# A nanobody against a ChrR-like cupin domain

The binder covers a surface made of loops, strands and a helical face, where aromatic and aliphatic side chains lie among acidic ones. That surface belongs to a ChrR-like cupin domain-containing protein from Microbulbifer sp. A4B17.

Target sequence: MVILFKLKKGLGLHSHYHSGFTTAHTIQGKWIYKEKPENVFIPGSFDLEYPGTMHTVEILSEEPVLMFARIQGGFLFVDDMENGNIEMYQDAFYFYSEAKEYYEKSNREMLSHLHKISIASEKSLT

Starting nanobody: DVQLQASGGGSVQAGGSLRLSCVASQNIFSLGSMGWYRQVPGSQRERVALIYRERITYAGSVEGRFTISRDNAKNSIYLQMNNLKPEDSAVYYCRALRMTQYWGQGTQVTVSS

In silico complex, binder last:
Amino acid sequence: MVILFKLKKGLGLHSHYHSGFTTAHTIQGKWIYKEKPENVFIPGSFDLEYPGTMHTVEILSEEPVLMFARIQGGFLFVDDMENGNIEMYQDAFYFYSEAKEYYEKSNREMLSHLHKISIASEKSLT
Amino acid sequence: DVQLQASGGGSVQAGGSLRLSCVASQNIFSLGSMGWYRQVPGSQRERVALIYRERITYAGSVEGRFTISRDNAKNSIYLQMNNLKPEDSAVYYCRALRMTQYWGQGTQVTVSS
Repeated sequence: MVILFKLKKGLGLHSHYHSGFTTAHTIQGKWIYKEKPENVFIPGSFDLEYPGTMHTVEILSEEPVLMFARIQGGFLFVDDMENGNIEMYQDAFYFYSEAKEYYEKSNREMLSHLHKISIASEKSLT
Repeated sequence: DVQLQASGGGSVQAGGSLRLSCVASQNIFSLGSMGWYRQVPGSQRERVALIYRERITYAGSVEGRFTISRDNAKNSIYLQMNNLKPEDSAVYYCRALRMTQYWGQGTQVTVSS
């Protein structure tokens, strides 16, 4: 799945790992993995994440971070870095459900290309 | 901006009961992981109860005494605390997780022996 993140300071990504390879391109702002704070991501930075690498995203800039990410599989959010127990799994099916809820709540019909994207993601997972 | 408002704390004798409530300013509970944490001064917050989809998890020290529940229509979660013990005394925080964490301000629970 492909995601454009907009992450505000104080609202980074909770501790997680991915079930597949992930790439991220930073468009705006500054951020780090809390586990390696010496490695700062700035606009133009490219990140490659191997499956199973556990980390926590922290936003450093006052302006929101914009990053473009390609995620194989999904997020496995853990309780904390110390215990590492899976709390929540978020994949393309999860984000399809979020989009569907958003459109239903706002009385808007979901865009047809979102259905096609979700179907393709389901096939990729099977 | 998401806000969580926790309430229902107070003082109670050992063996007593309390019910905590947490209401969200937005509908963030329907697809998220939700729970209750507690903290004694000088210690890290510990997970007490968690609800995600149909799965409920409790800390071993509270299992059988505490019950978490959810009302998505009211954007609320609850913690029913029965047979309270002095060691249950803490500040109780509600917490929601979707991609980031959201914390309530906490509510004090004090259990006298």

Every structure and outcome here is computed, and none comes from a binding experiment. Numbering runs sequentially along each chain, without an antibody scheme. Each variant mutates the template, the best binder so far, and is compared with it.

## The helical face and the CDR3 contacts

Mutating S to A at position 30, in CDR1, leaves predicted affinity about the same. Serine hydrogen-bonds to the target's E101, whereas alanine only grazes target Y94 and E98. The bond appears dispensable, and the template stays.

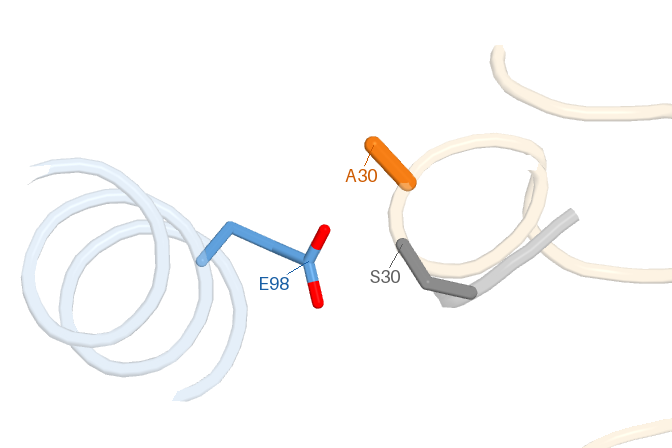
S to A at position 30 near target E98, with the old binder superposed on the new pose, the old side chain gray, the new one orange and the target blue. In every panel, a dashed line is a polar contact in that particular model; some don't hold up in repeat predictions, and the text doesn't count them.

A variant with L to N at position 31 and T to P at position 100 suffers a large predicted loss. In the template, L31 rests on the target's helical Y94, S97 and E98, while T100 touches target L11 and hydrogen-bonds to the G12 backbone. Asparagine is more polar, and proline lacks both a hydroxyl and a backbone NH. Either could be responsible, as no reliable complex is modelled.

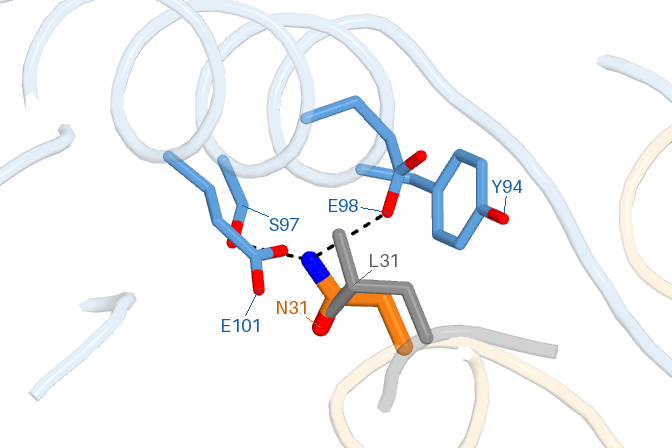
L to N at position 31 beside target Y94, S97, E98 and E101.

With R to H at position 95 and M to T at position 99, both in CDR3, predicted binding is far weaker. R95 forms a salt bridge with the target's E87, and M99 nestles among target F5, L13, F75, F77 and F95. The shorter replacements probably reach these partners poorly, though the variant's placement is too uncertain to tell.

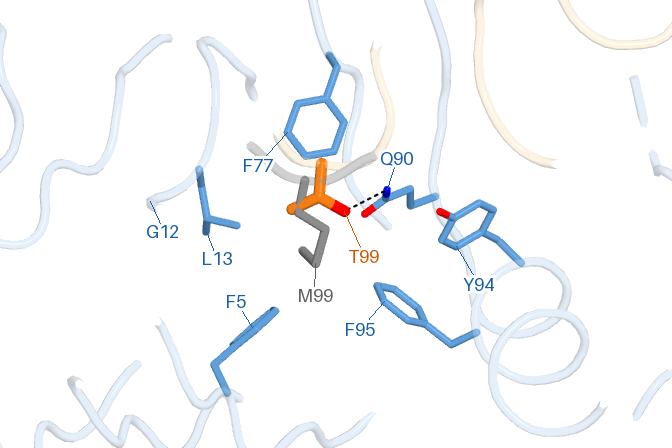
M to T at position 99 among target F5, L13, F77 and F95.

Changing Q to H at position 101 lowers predicted affinity. Histidine keeps glutamine's packing on the target's H14 and adds a hydrogen bond to it. However, binder S30 loses its bond to target E101, and binder T100 its bond to G12. The ring may help locally while displacing the rest of the interface.

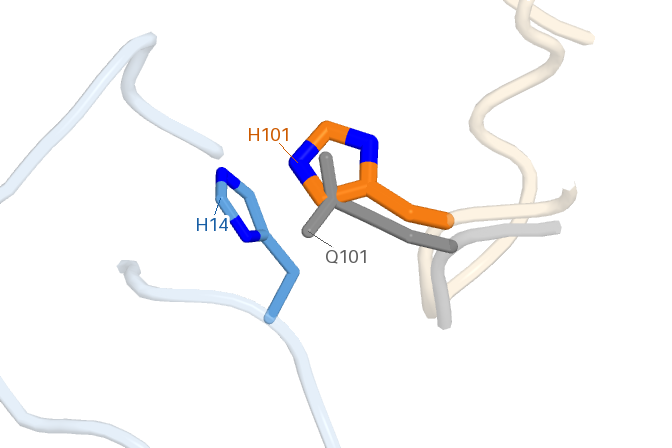
Q to H at position 101 against target H14.

The pairing of S to Q at position 33 with R to I at position 98 is expected to be a weaker binder. Glutamine bonds to the backbone of target E87, a residue serine also engages. Isoleucine retains the backbone bond to target Q90 but cannot form arginine's salt bridge with E98. Binder S30, L31 and L50 also lose contacts, so the missing charge may be only part of the cause.

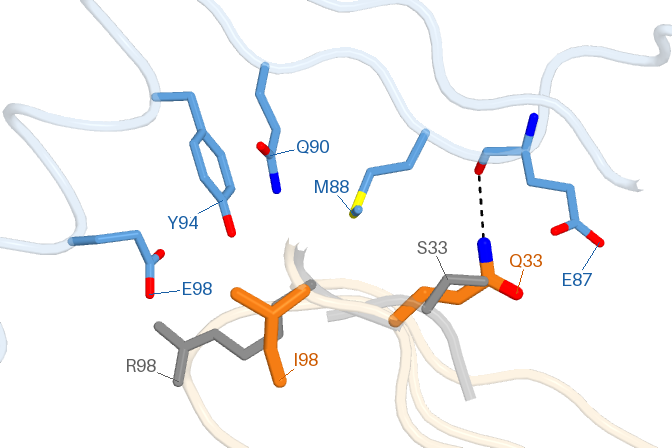
S to Q at position 33 and R to I at position 98, with target E87, Q90 and E98.

L to D at position 97 brings a large predicted loss and leaves no dependable pose. Leucine lies against the target's H14 and M88. Aspartate would put a negative charge into that nonpolar contact, close to target E87, so desolvation and repulsion are both plausible costs.

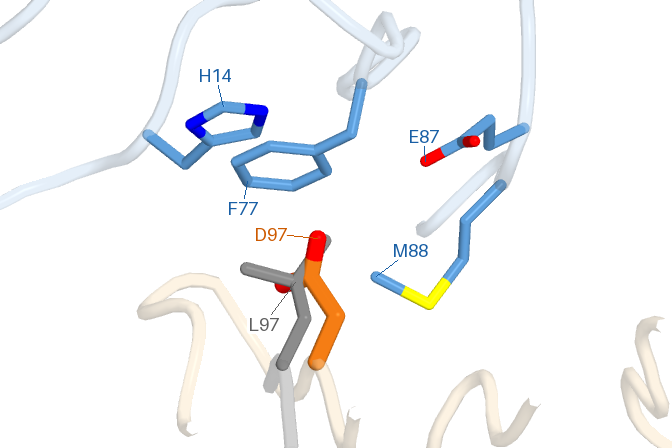
L to D at position 97 amid target H14, F77, E87 and M88.

## Around E87 and the edges of the site

Together, I to E at position 28 and L to Y at position 50 give a predicted gain and become the template. Glutamate brushes the target's Y102 and K105, where isoleucine makes no lasting contact. Tyrosine, in CDR2, packs on target E87 as leucine does. CDR1 also resettles: S30 trades its bond to target E101 for a backbone bond to E98, and L31 loosens from the helix. Neither mutation can be credited alone.

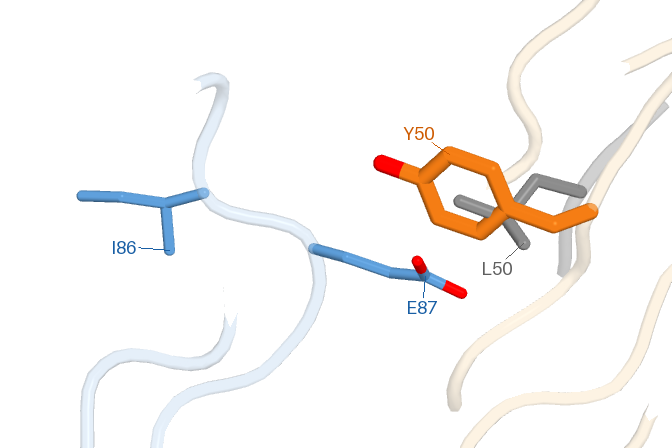
L to Y at position 50 beside target I86 and E87.

For L to F at position 31, predicted binding is essentially unchanged, and leucine is kept. It has no persistent contact in this template, while phenylalanine spreads over the target's Y94, S97, E98 and E101 and bonds to Y94 through its backbone. Binder S30 loses its bond to target E98, which may offset the new packing.

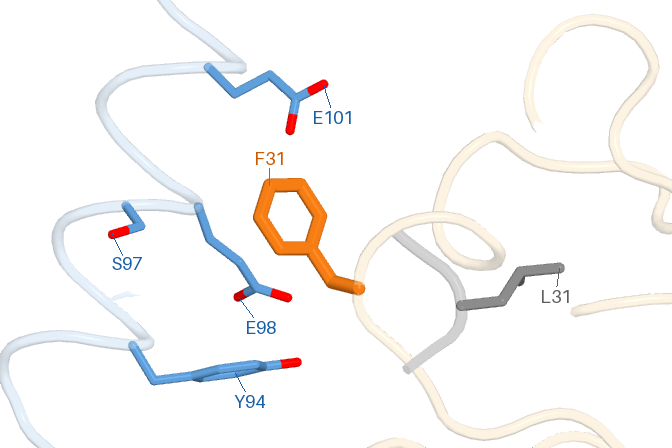
L to F at position 31 with target Y94, S97, E98 and E101, the old binder superposed on the new pose.

Predicted affinity is higher with I to T at position 56 and T to S at position 100, and both are carried forward. Position 56 stays clear of the target. Threonine at 100 now only packs on target L11, whereas serine also hydrogen-bonds to the backbone of L11 and G12. Shedding the branch may ease this approach, although the pair is not separated.

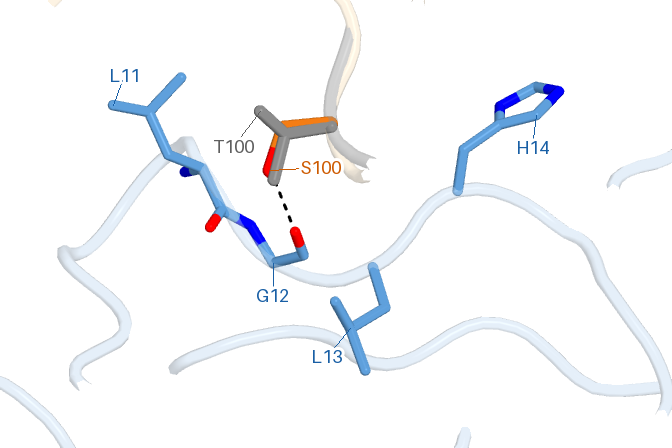
T to S at position 100 along the target loop from L11 to H14.

Combining Y to L at position 50 with M to S at position 99 produces a predicted loss. Leucine still touches the target's E87. Serine preserves the backbone pairing with target H14 and bonds to Q90, but of methionine's hydrophobic partners it retains only F77. An underfilled pocket is a likely cost, alongside any effect of removing the tyrosine.

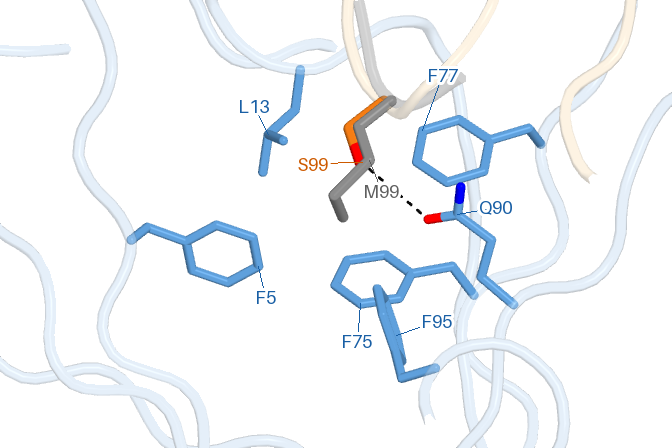
M to S at position 99 within target F5, L13, F75, F77, Q90 and F95.

A much weaker binder is expected from Y to V at position 52 with R to F at position 95. In the template, Y52 covers target M88 and bonds to the Y89 backbone, while R95 pairs with E87. Neither replacement has a polar side chain to sustain these bonds, which may explain why no convincing complex emerges.

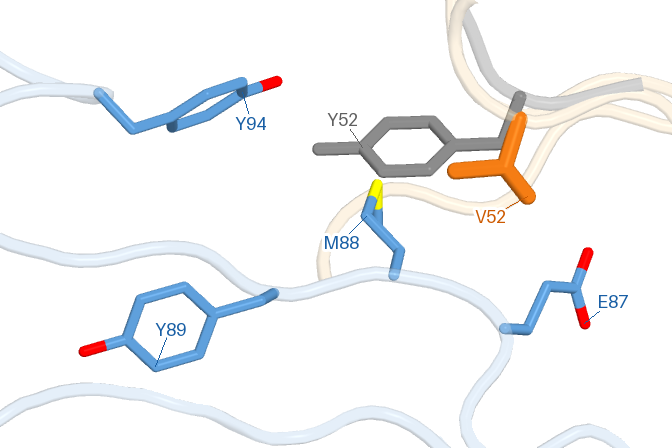
Y to V at position 52 near target M88 and Y89, with the variant superposed on the earlier pose.

G to T at position 32 plus T to N at position 57 strengthens predicted binding, making a new template. Glycine's faint contact with target M88 and Y94 disappears, and asparagine merely skims N85, so direct contacts explain little. Elsewhere, binder L31 gains a backbone bond to target Y94, and Y50 packs on and bonds to target D79. Binder R47 loses its salt bridge with D79, and Y52 its bond to Y89. The benefit may come from reseating the binder.

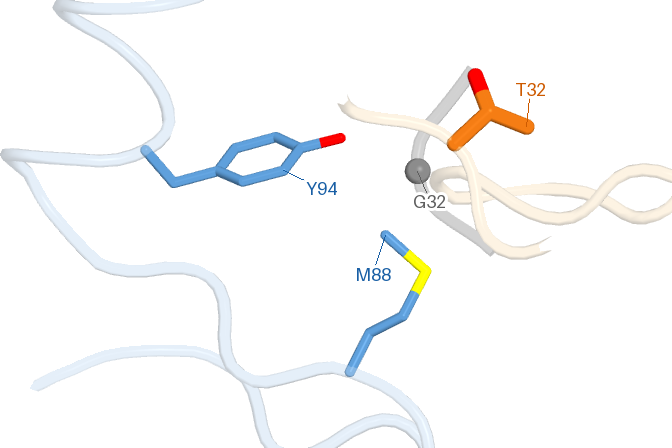
G to T at position 32 near target M88 and Y94.

Introducing S to K at position 33 and L to W at position 97 makes predicted affinity far lower. The original residues both sit against the target's E87 and M88. Lysine could in principle pair with the glutamate, but both replacements are bulkier. Crowding is a reasonable guess in the absence of a trustworthy pose.

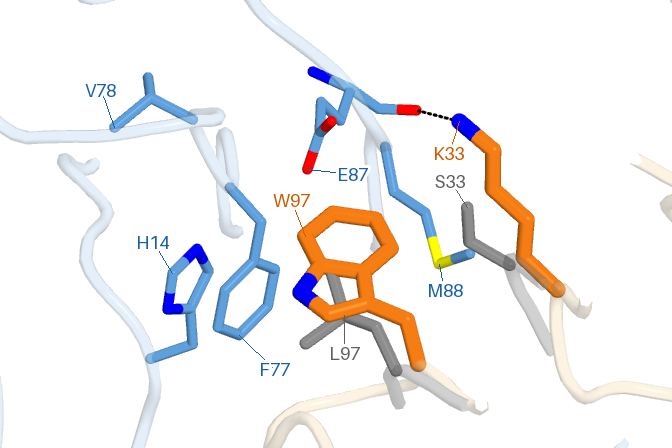
S to K at position 33 and L to W at position 97, with target H14, E87 and M88.

## The loops and the CDR1 contacts

R to S at position 55 with S to Q at position 100 makes no appreciable predicted difference and is not retained. Arginine's marginal touch on target I86 goes, and binder R47 regains target D79. Glutamine reproduces serine's bonds to the target's L11 and G12 backbone, suggesting that this loop accepts unbranched polar residues of different lengths.

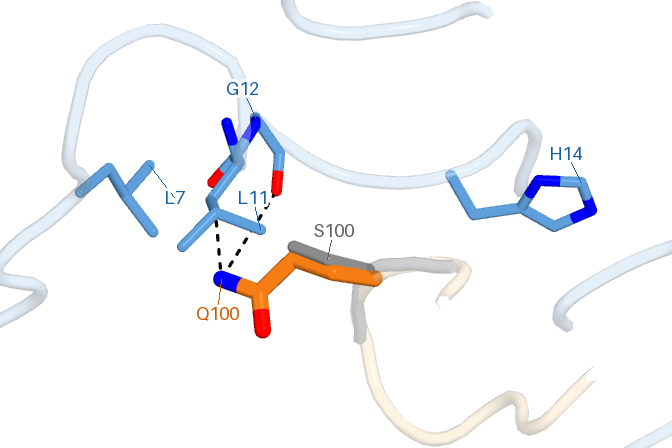
S to Q at position 100 beside target L11, G12 and H14.

Predicted binding is weaker after S to A at position 33 and Y to K at position 50. Alanine lacks serine's hydrogen bond to target E87, and both it and binder L97 lose contact with M88. Lysine forms a salt bridge with E87 but gives up tyrosine's hold on D79. The new charge pair apparently does not repay these losses.

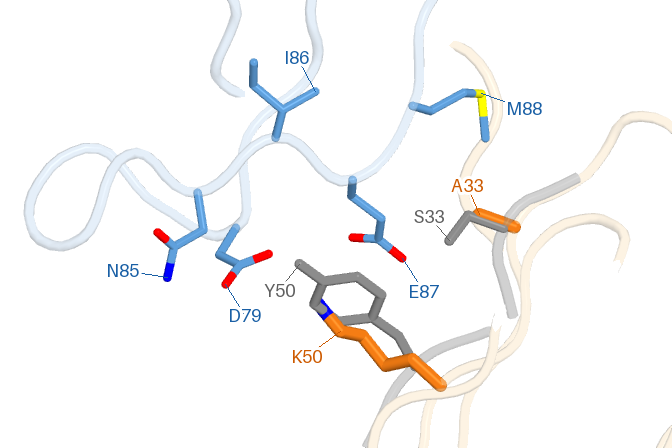
S to A at position 33 and Y to K at position 50, with target D79, E87 and M88.

The variant carrying L to I at position 31 and R to Y at position 95 shows a predicted loss. Isoleucine withdraws from the helix, scarcely reaching target E98. Tyrosine replaces the salt bridge to target E87 with a hydrogen bond and packing, perhaps a partial substitute. Binder Y50 also releases target D79, although binder E28 gains a salt bridge with K105.

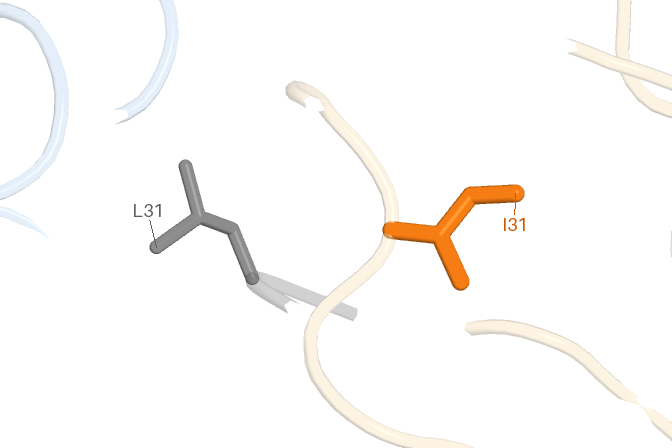
L to I at position 31, with the old binder superposed on the new pose and no target residue near enough to draw.

On the present template, L to F at position 31 yields a predicted gain and is adopted. Phenylalanine keeps leucine's contacts with the target's Y94, S97 and E98 and extends to E101, while binder E28 settles on target Y102. The same mutation was neutral earlier. Here it adds packing without costing a bond, possibly because the intervening mutations have repositioned CDR1.

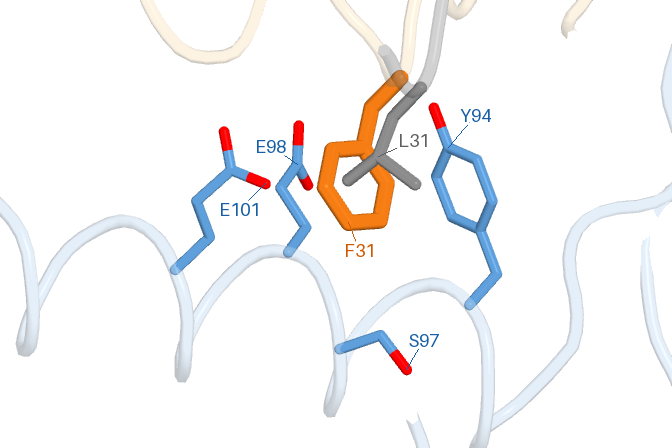
L to F at position 31 across target Y94, S97, E98 and E101.

Alone, R to S at position 55 leaves predicted affinity level, and the template stands. Arginine only grazes the target's E87 and serine makes no lasting contact, consistent with a peripheral position.

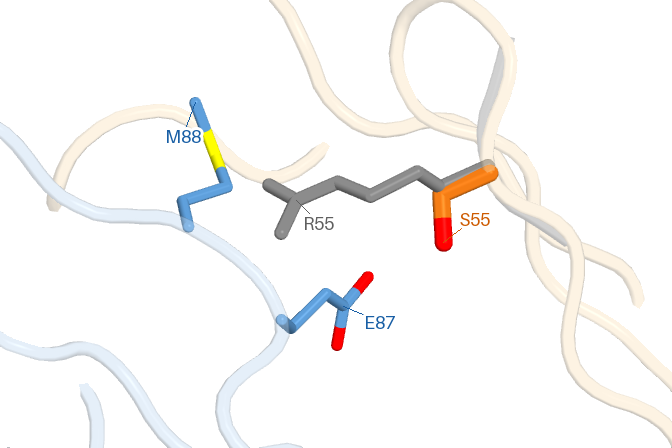
R to S at position 55 near target E87 and M88.

## The interface as a whole

The best design carries E28, F31, T32, Y50, T56, N57 and S100. Its modelled interface is confident, and its predicted binding is far stronger than the starting nanobody's.

Final sequence: DVQLQASGGGSVQAGGSLRLSCVASQNEFSFTSMGWYRQVPGSQRERVAYIYRERTNYAGSVEGRFTISRDNAKNSIYLQMNNLKPEDSAVYYCRALRMSQYWGQGTQVTVSS

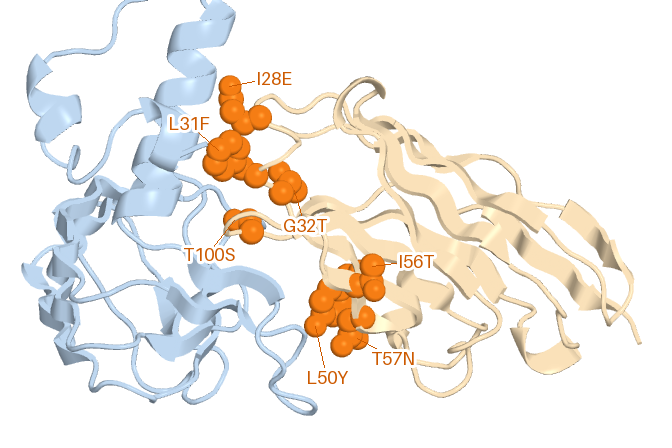
The final complex, with the target pale blue, the binder pale orange and the mutated side chains as orange spheres.

The predictions favor a hydrophobic CDR3 core, with leucine at 97 against the target's H14 and M88, and methionine at 99 in its phenylalanine-rich pocket. Around that core, they favor arginines at 95 and 98 for target E87 and E98, a small hydrogen-bonding residue at 33, and tyrosines at 50 and 52 for target D79 and M88. Position 100 suits serine or glutamine facing the target's loop backbone, and position 31 suits an aromatic ring on the helix, depending on the surrounding sequence. The side chains at 30 and 55 appear to matter little.

The clearest substitutions to avoid are aspartate at 97 and histidine at 101, each a predicted loss on its own. Paired mutations also caution against shortening 99, removing the charge at 95 or 98, enlarging 33 and 97, or placing proline at 100.